# Side-chain changes in a nanobody designed against a DUF4258 protein

The target was a DUF4258 domain-containing protein, possibly a single domain of it, with this sequence: MSGVIAAVTVRAAQRAKDLGAEKDLEALRQELEQAPRLGVRLGPPRHDGTEVRKTRIEPRDGVPGLAVAYAHTPSPPPPTVAIVAVTPD

The starting binder was a 117-residue nanobody: QLQLVESGGGLVQAGGSLRLSCTASGSTAGMGWFRQGPGKEREFVAYIRSDGSTTYYADSVKGRFTISRDNAKNTLYLQMNSLKSEDTAVYYCAAWRVTVDGLEYVWGKGTRVTVSS

Here is the predicted structure of the unmutated complex.
């Protein structure tokens, strides 16, 4: 199987830039390519099977922890992930 | 509106090679190839991120097909070597465009590849 297509939305990318977290968010995007269900599901799936999930980027070296929301659409192939929100803890 | 135009399909003997091209009219987060053989469901073939950092291939084509991209020309390529009869399909270019709040993807019209034995 080929990997999941994971992307950061324009809004989330701008937020990550404002927070100085662009590299951290890119690392999470790559991690979600391998493990799209690593976050906790928020509520039931949408009608098309899309799952909204939440995960966290841990605080490090003066960078605060960040809550990250993403949408995982498991079908049809290929599965996709869109990182839609980034907020400080 | 993102548009995708494929070319390069044709008839080729088993063991031969073809190169498919797909030109996108705008920016994408990534592009890929899918195919649909006679009487089969559409299946994933290969994907490449626009920054070239990540490629993925279906197991059935690994080692035989190479996906690449010329970002200056906004053009996706699929080099298909060691072609087999089971590679016969309509090949579709696909592109993923990042929007403000989501992900949009678009399909081309397809280009036919026929591999004769």
């Amino acid at each position: 199987m080929s990997g999941v297509i994971a992307a950061v939305t324009v809004r989330a990318a701008q937020r990550a830039k404002d927070l100085g977290a662009e590299k951290d968010l890119e690392a999470l995007r790559q991690e979600l390519e391998q493990a799209p269900r690593l976050g906790v599901r928020l509520g039931p799936p949408r009608h098309d099977g899309t799952e909204v999930r939440k995960t966290r980027i841990e605080p490090r070296d003066g960078v605060p922890g960040l809550a990250v929301a993403y949408a995982h659409t498991p079908s049809p192939p290929p599965p996709t992930v869109a990182i839609v929100a980034v907020t400080p803890d | 509106q993102l548009q995708l135009v494929e070319s390069g399909g044709g008839l080729v003997q088993a063991g031969g090679s073809l190169r498919l091209s797909c030109t996108a009219s705008g920016s994408t987060a990534g592009m890929g190839w899918f195919r649909q053989g006679p009487g089969k469901e559409r299946e994933f073939v290969a994907y490449i991120r626009s920054d070239g950092s990540t490629t993925y291939y279906a197991d059935s084509v690994k080692g035989r097909f190479t996906i690449s991209r010329d970002n200056a020309k906004n053009t996706l390529y699929l080099q298909m070597n060691s072609l087999k009869s089971e590679d016969t399909a309509v090949y579709y270019c696909a592109a993923w465009r990042v929007t403000v709040d989501g992900l949009e993807y678009v399909w081309g019209k397809g280009t036919r590849v026929t591999v004769s034995s």

The site comprised the target's N-terminal stretch from Met1 to Arg11, including a strand from Ile5 to Val8, the helical residues Arg29 and Glu33, and parts of a loop and strand between Pro77 and Val84. Numbering is sequential along each chain and follows no antibody scheme. All structures and effects on binding were computed rather than measured.

## Arg49 to Gln

Changing binder Arg49 to Gln was predicted to weaken binding. Arginine had rested against target Arg29 despite their like charges, whereas glutamine only grazed target Val4. Binder Tyr56 also lost its hydrogen bond to target Glu33, and new packing on target Pro77 and Pro78 apparently did not compensate.

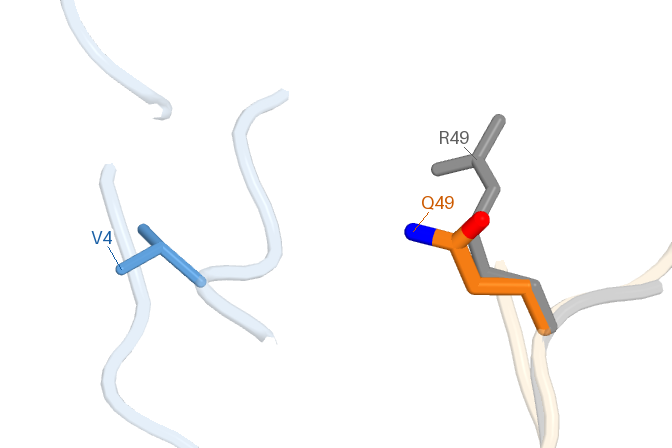
Binder Arg49 (gray, overlaid on the new pose) to Gln (orange), with target Val4 (blue). In every panel, a dashed line is a polar contact in that particular model; some don't hold up in repeat predictions, and the text doesn't count them.

## Val100 to Glu

The binder bearing Val100 to Glu outperformed the starting design in the predictions. Glutamate preserved the backbone hydrogen bonds to target Thr9 and Arg11, and added packing on Val10 and a salt bridge with Arg11. Charge pairing probably helped, and the change was kept.

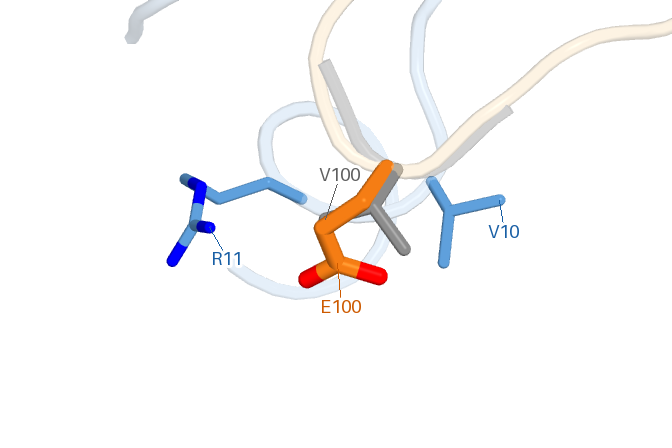
Binder Val100 to Glu, with target Val10 and Arg11.

## Ala29 to Tyr

Predicted affinity improved with binder Ala29 to Tyr. Alanine had made no consistent contact, but tyrosine lay along target Ile5, Ala6 and Ala7 and hydrogen bonded to the Ala6 backbone. Such small, nonpolar target residues plausibly leave room for a flat ring. Tyr29 was carried forward.

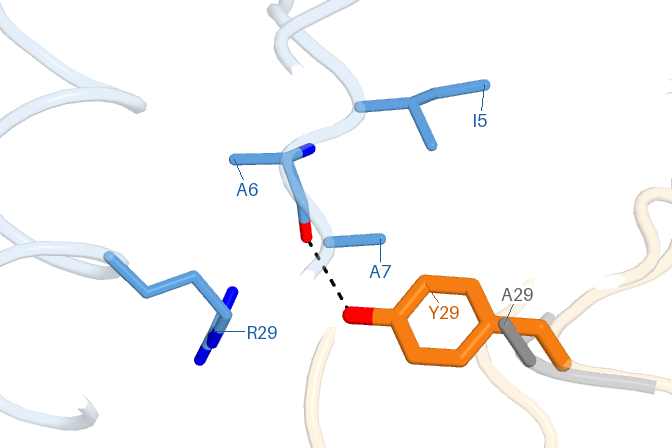
Binder Ala29 to Tyr, with target Ile5, Ala6, Ala7 and Arg29.

## Arg49 to Tyr

The Arg49 to Tyr variant was predicted to bind far worse than the best design so far. Arginine had sat near the like charge of target Arg29, but with tyrosine the binder could not be placed reliably, leaving no contacts to explain the loss. Arg49 stayed.

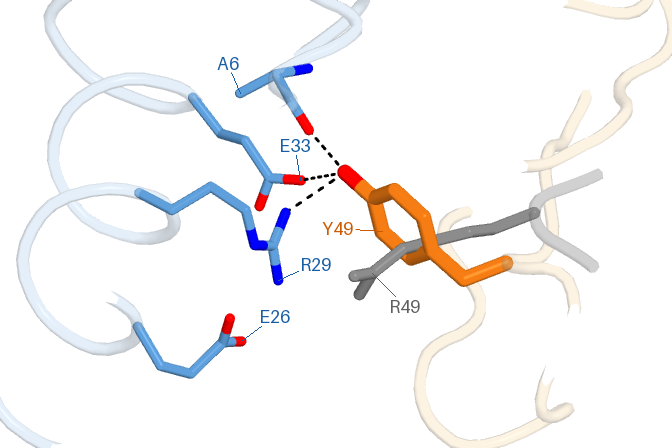
Binder Arg49 to Tyr, with target Ala6, Glu26, Arg29 and Glu33.

## Gly30 to Ala

The computed effect of binder Gly30 to Ala was favorable for binding. Glycine had no stable contact, and alanine merely brushed target Ile5. However, binder Tyr47 gained hydrogen bonds to the backbone of target Gly3 and Val4, while binder Tyr56 let go of Val4. The benefit may therefore have been indirect. Ala30 was retained.

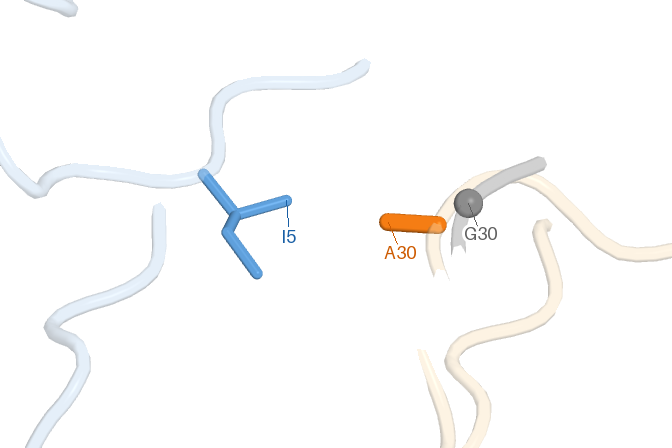
Binder Gly30 to Ala, with target Ile5.

## Thr54 to Arg and Gly102 to Ala

Together, binder Thr54 to Arg and Gly102 to Ala were predicted to strengthen binding. Where threonine had lacked a steady partner, arginine packed against target Ser2, hydrogen bonded to its backbone and formed a salt bridge with target Glu33. Position 102 skimmed target Thr9 before and after. The contacts pointed to Arg54, although this variant could not separate the changes. Both were kept.

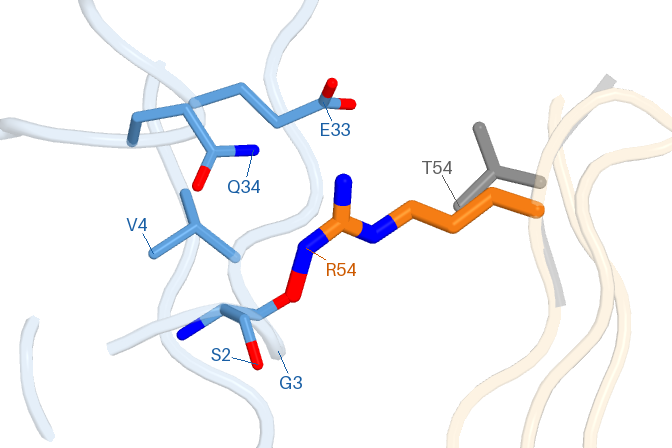
Binder Thr54 to Arg, with target Ser2, Gly3, Val4, Glu33 and Gln34.

## Val98 to Trp

The binder carrying Val98 to Trp fell far below the best design so far in predicted binding. Valine had packed against target Thr9, whereas tryptophan yielded no trustworthy model of the complex. Its ring may have been too bulky for this position.

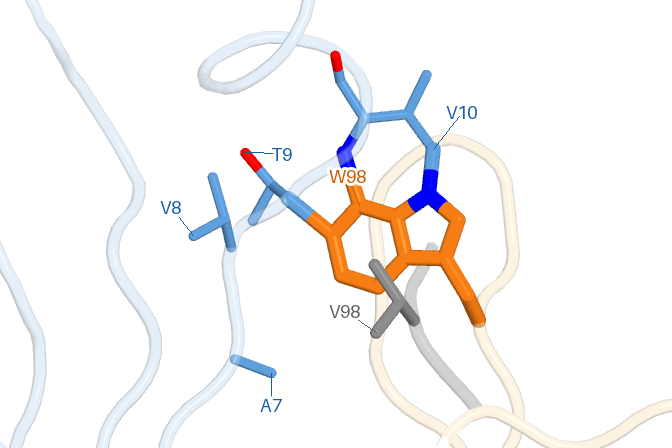
Binder Val98 to Trp, with target Ala7, Val8, Thr9 and Val10.

## Tyr29 to Arg and Thr99 to Gln

Modelled affinity was severely compromised by binder Tyr29 to Arg with Thr99 to Gln. Arginine kept the hydrogen bond to target Ala6 but gave up the strand packing and brought positive charge near target Arg29. Binder Arg54 also lost target Ser2. Gln99 preserved the backbone pairing with target Val10, making position 29 the likelier, though unproven, cause.

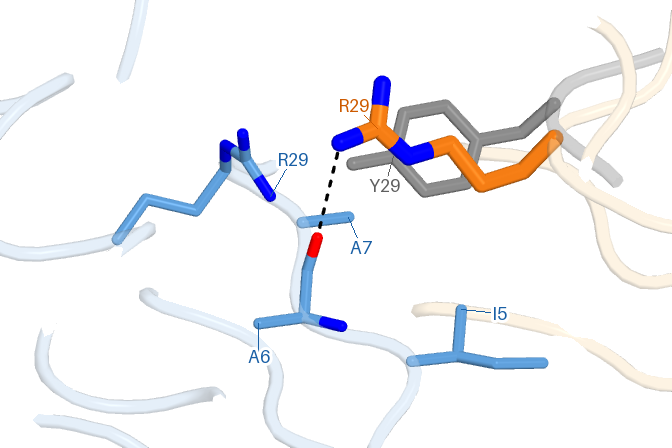
Binder Tyr29 to Arg, with target Ile5, Ala6, Ala7 and Arg29.

## Tyr47 to Phe, Arg49 to Tyr and Val98 to Thr

The variant combining Tyr47 to Phe, Arg49 to Tyr and Val98 to Thr was predicted to perform worse than the best design so far. Lacking a hydroxyl, Phe47 kept its packing but lost the hydrogen bonds to target Gly3 and Val4. Thr98 touched target Thr9 only lightly. Tyr49 replaced a salt bridge that arginine had by then formed to target Glu33 with hydrogen bonds to target Val4, Ala6 and Glu33. No single change could be blamed, and none was kept.

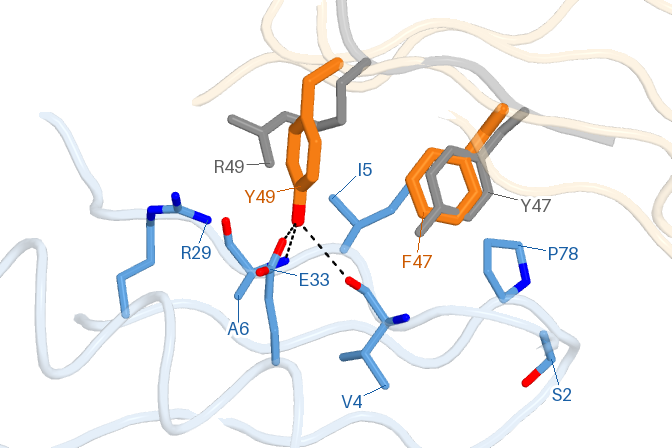
Binder Tyr47 to Phe and Arg49 to Tyr, with target residues including Val4, Ile5, Ala6, Glu33 and Pro78.

## Tyr29 to Ala

Returning binder Tyr29 to Ala was unfavorable for computed binding. The strand packing and the hydrogen bond to target Ala6 gave way to a glancing contact with Ala7. Binder Ala30 and Arg49 picked up contacts with the strand, but these apparently could not replace the ring.

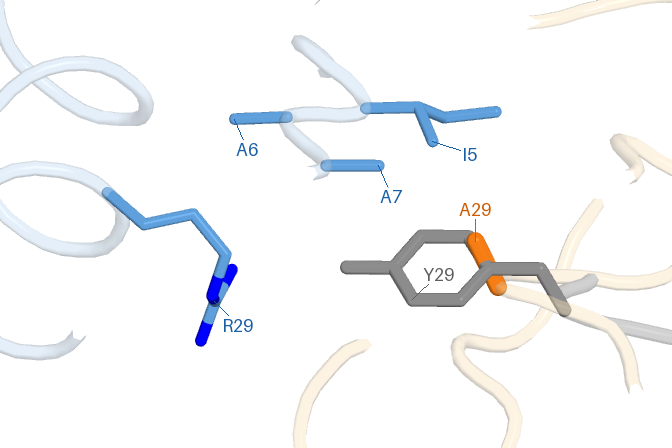
Binder Tyr29 to Ala, with target Ile5, Ala6, Ala7 and Arg29.

## Arg54 to Tyr

For binder Arg54 to Tyr, the prediction was weaker binding. Tyrosine scarcely reached target Met1, Ser2 and Gly3, and both the Ser2 hydrogen bond and the Glu33 salt bridge disappeared. Bulk without charge seemed insufficient here.

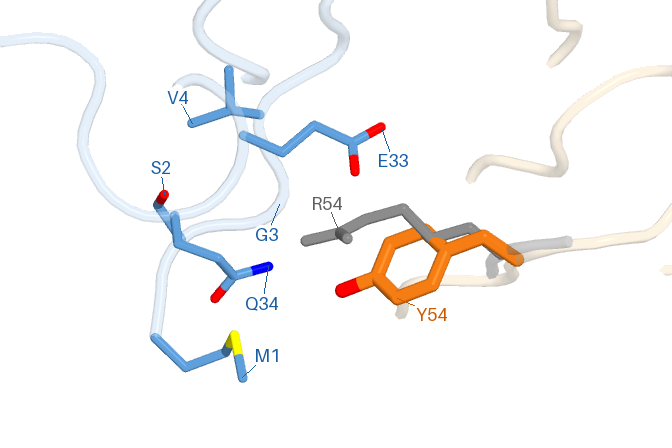
Binder Arg54 to Tyr, with target Met1 to Val4, Glu33 and Gln34.

## Leu103 to Tyr

The binder with Leu103 to Tyr greatly underperformed the best design so far in the calculations. Leucine had nestled against target Ile5, Ala7 and Thr80, whereas tyrosine lay on Ala71 and Ala82. Binder Arg54 and Tyr56 both lost target Ser2, suggesting that the larger ring disturbed the wider fit.

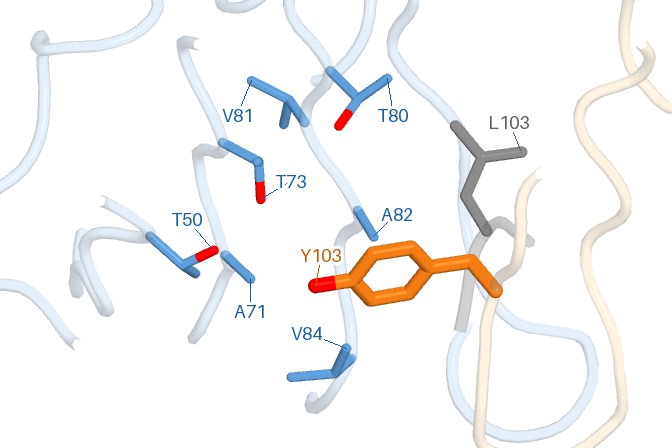
Binder Leu103 to Tyr, with target residues including Ala71, Thr80 and Ala82.

## Arg54 to Ser

Expected affinity declined with binder Arg54 to Ser. The short side chain made no lasting contact, forfeiting target Ser2 and Glu33. Alongside the tyrosine result, this suggested that arginine's combination of reach and charge mattered.

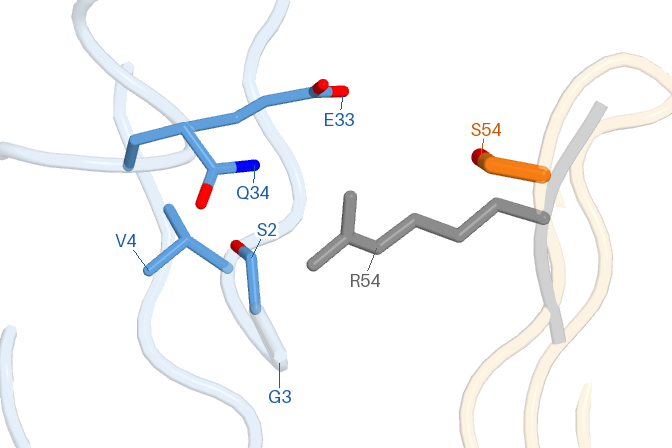
Binder Arg54 to Ser, with target Ser2, Gly3, Val4, Glu33 and Gln34.

## Asp101 to Ala

The Asp101 to Ala variant was predicted to bind about as well as the best design so far. A salt bridge with target Arg11 gave way to faint contacts with Thr9, Arg11 and Val84. That bridge seemed dispensable, perhaps because binder Glu100 supplied negative charge nearby. The change was not adopted.

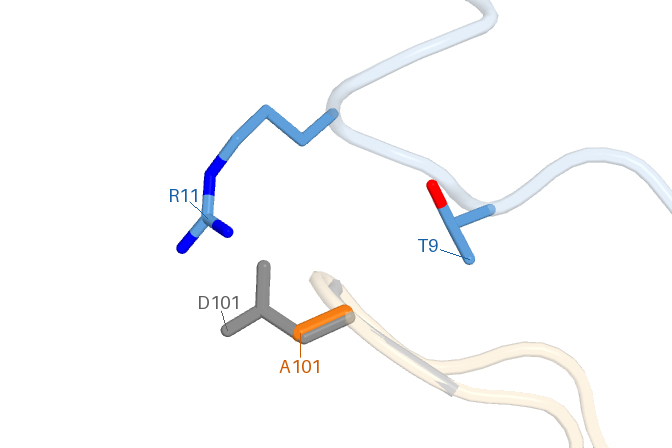
Binder Asp101 to Ala, with target Thr9 and Arg11.

## Tyr29 to Arg and Tyr47 to Leu

Pairing binder Tyr29 to Arg with Tyr47 to Leu was strongly unfavorable for predicted binding. Arginine again approached the like charge of target Arg29 and lost the packing on Ile5 and Ala6. Leucine still met target Ile5 and Pro78 but could not hydrogen bond to Gly3 and Val4. Either change may have contributed.

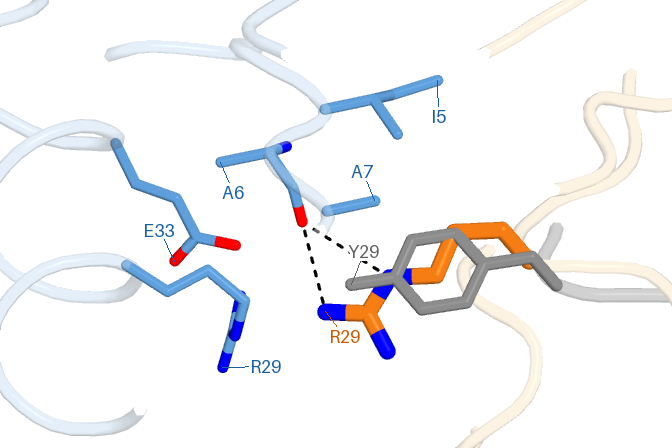
Binder Tyr29 to Arg, with target Ile5, Ala6, Ala7, Arg29 and Glu33.

## Arg49 to Tyr, Asp101 to Thr and Tyr105 to Lys

Binder Arg49 to Tyr, Asp101 to Thr and Tyr105 to Lys together gave better predicted binding, and all were kept. Tyr49 removed a positive charge near target Arg29 and traded the Glu33 salt bridge for packing on target Ile5 and Glu33 and hydrogen bonds to Glu33 and the Ala6 backbone. Thr101 lost the bridge to target Arg11, and position 105 had no steady contact in either form. Because Tyr49 had appeared in poorer variants, any benefit from it probably depended on the surrounding sequence.

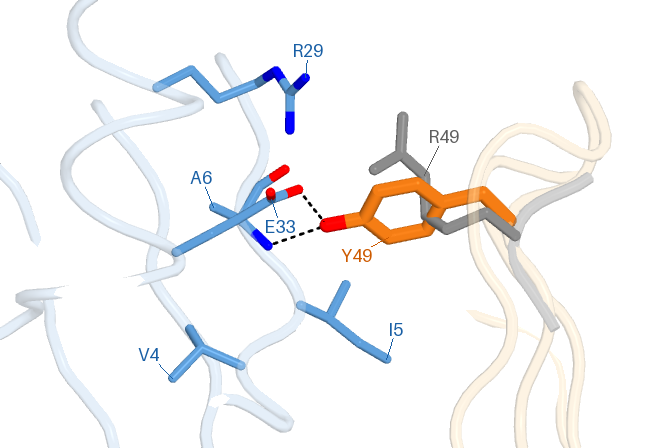
Binder Arg49 to Tyr, with target Val4, Ile5, Ala6, Arg29 and Glu33.

## The resulting design and the target's preferences

This last variant was the best overall, with far better predicted binding than the start. It had acquired Tyr29, Ala30, Tyr49, Arg54, Glu100, Thr101, Ala102 and Lys105, giving this sequence: QLQLVESGGGLVQAGGSLRLSCTASGSTYAMGWFRQGPGKEREFVAYIYSDGSRTYYADSVKGRFTISRDNAKNTLYLQMNSLKSEDTAVYYCAAWRVTETALEKVWGKGTRVTVSS

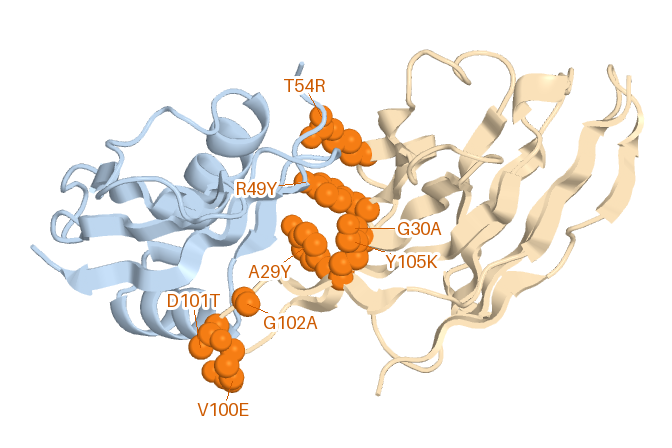
The final complex, with the target pale blue, the binder pale orange and the changed side chains as orange spheres.

The predictions favored a binder that covered the target's N-terminal stretch while hydrogen bonding to its backbone. Tyrosines at binder positions 29 and 47 did both, as did Tyr49 in the final context, and alanine was preferred to glycine at 30. Binder Phe34, Phe44 and Trp96 supplied aromatic packing around target Pro78, although they were never varied.

Charge was favored where it met an opposite partner: binder Arg54 with target Glu33, and binder Glu100 beside target Arg11, although the latter salt bridge was absent from the final model. Position 101 did not need to be acidic. The predictions argued against large aromatics in place of binder Val98 or Leu103, against giving up Arg54, and against combinations that removed the Tyr47 hydroxyl or put arginine at binder position 29, close to the target's own Arg29.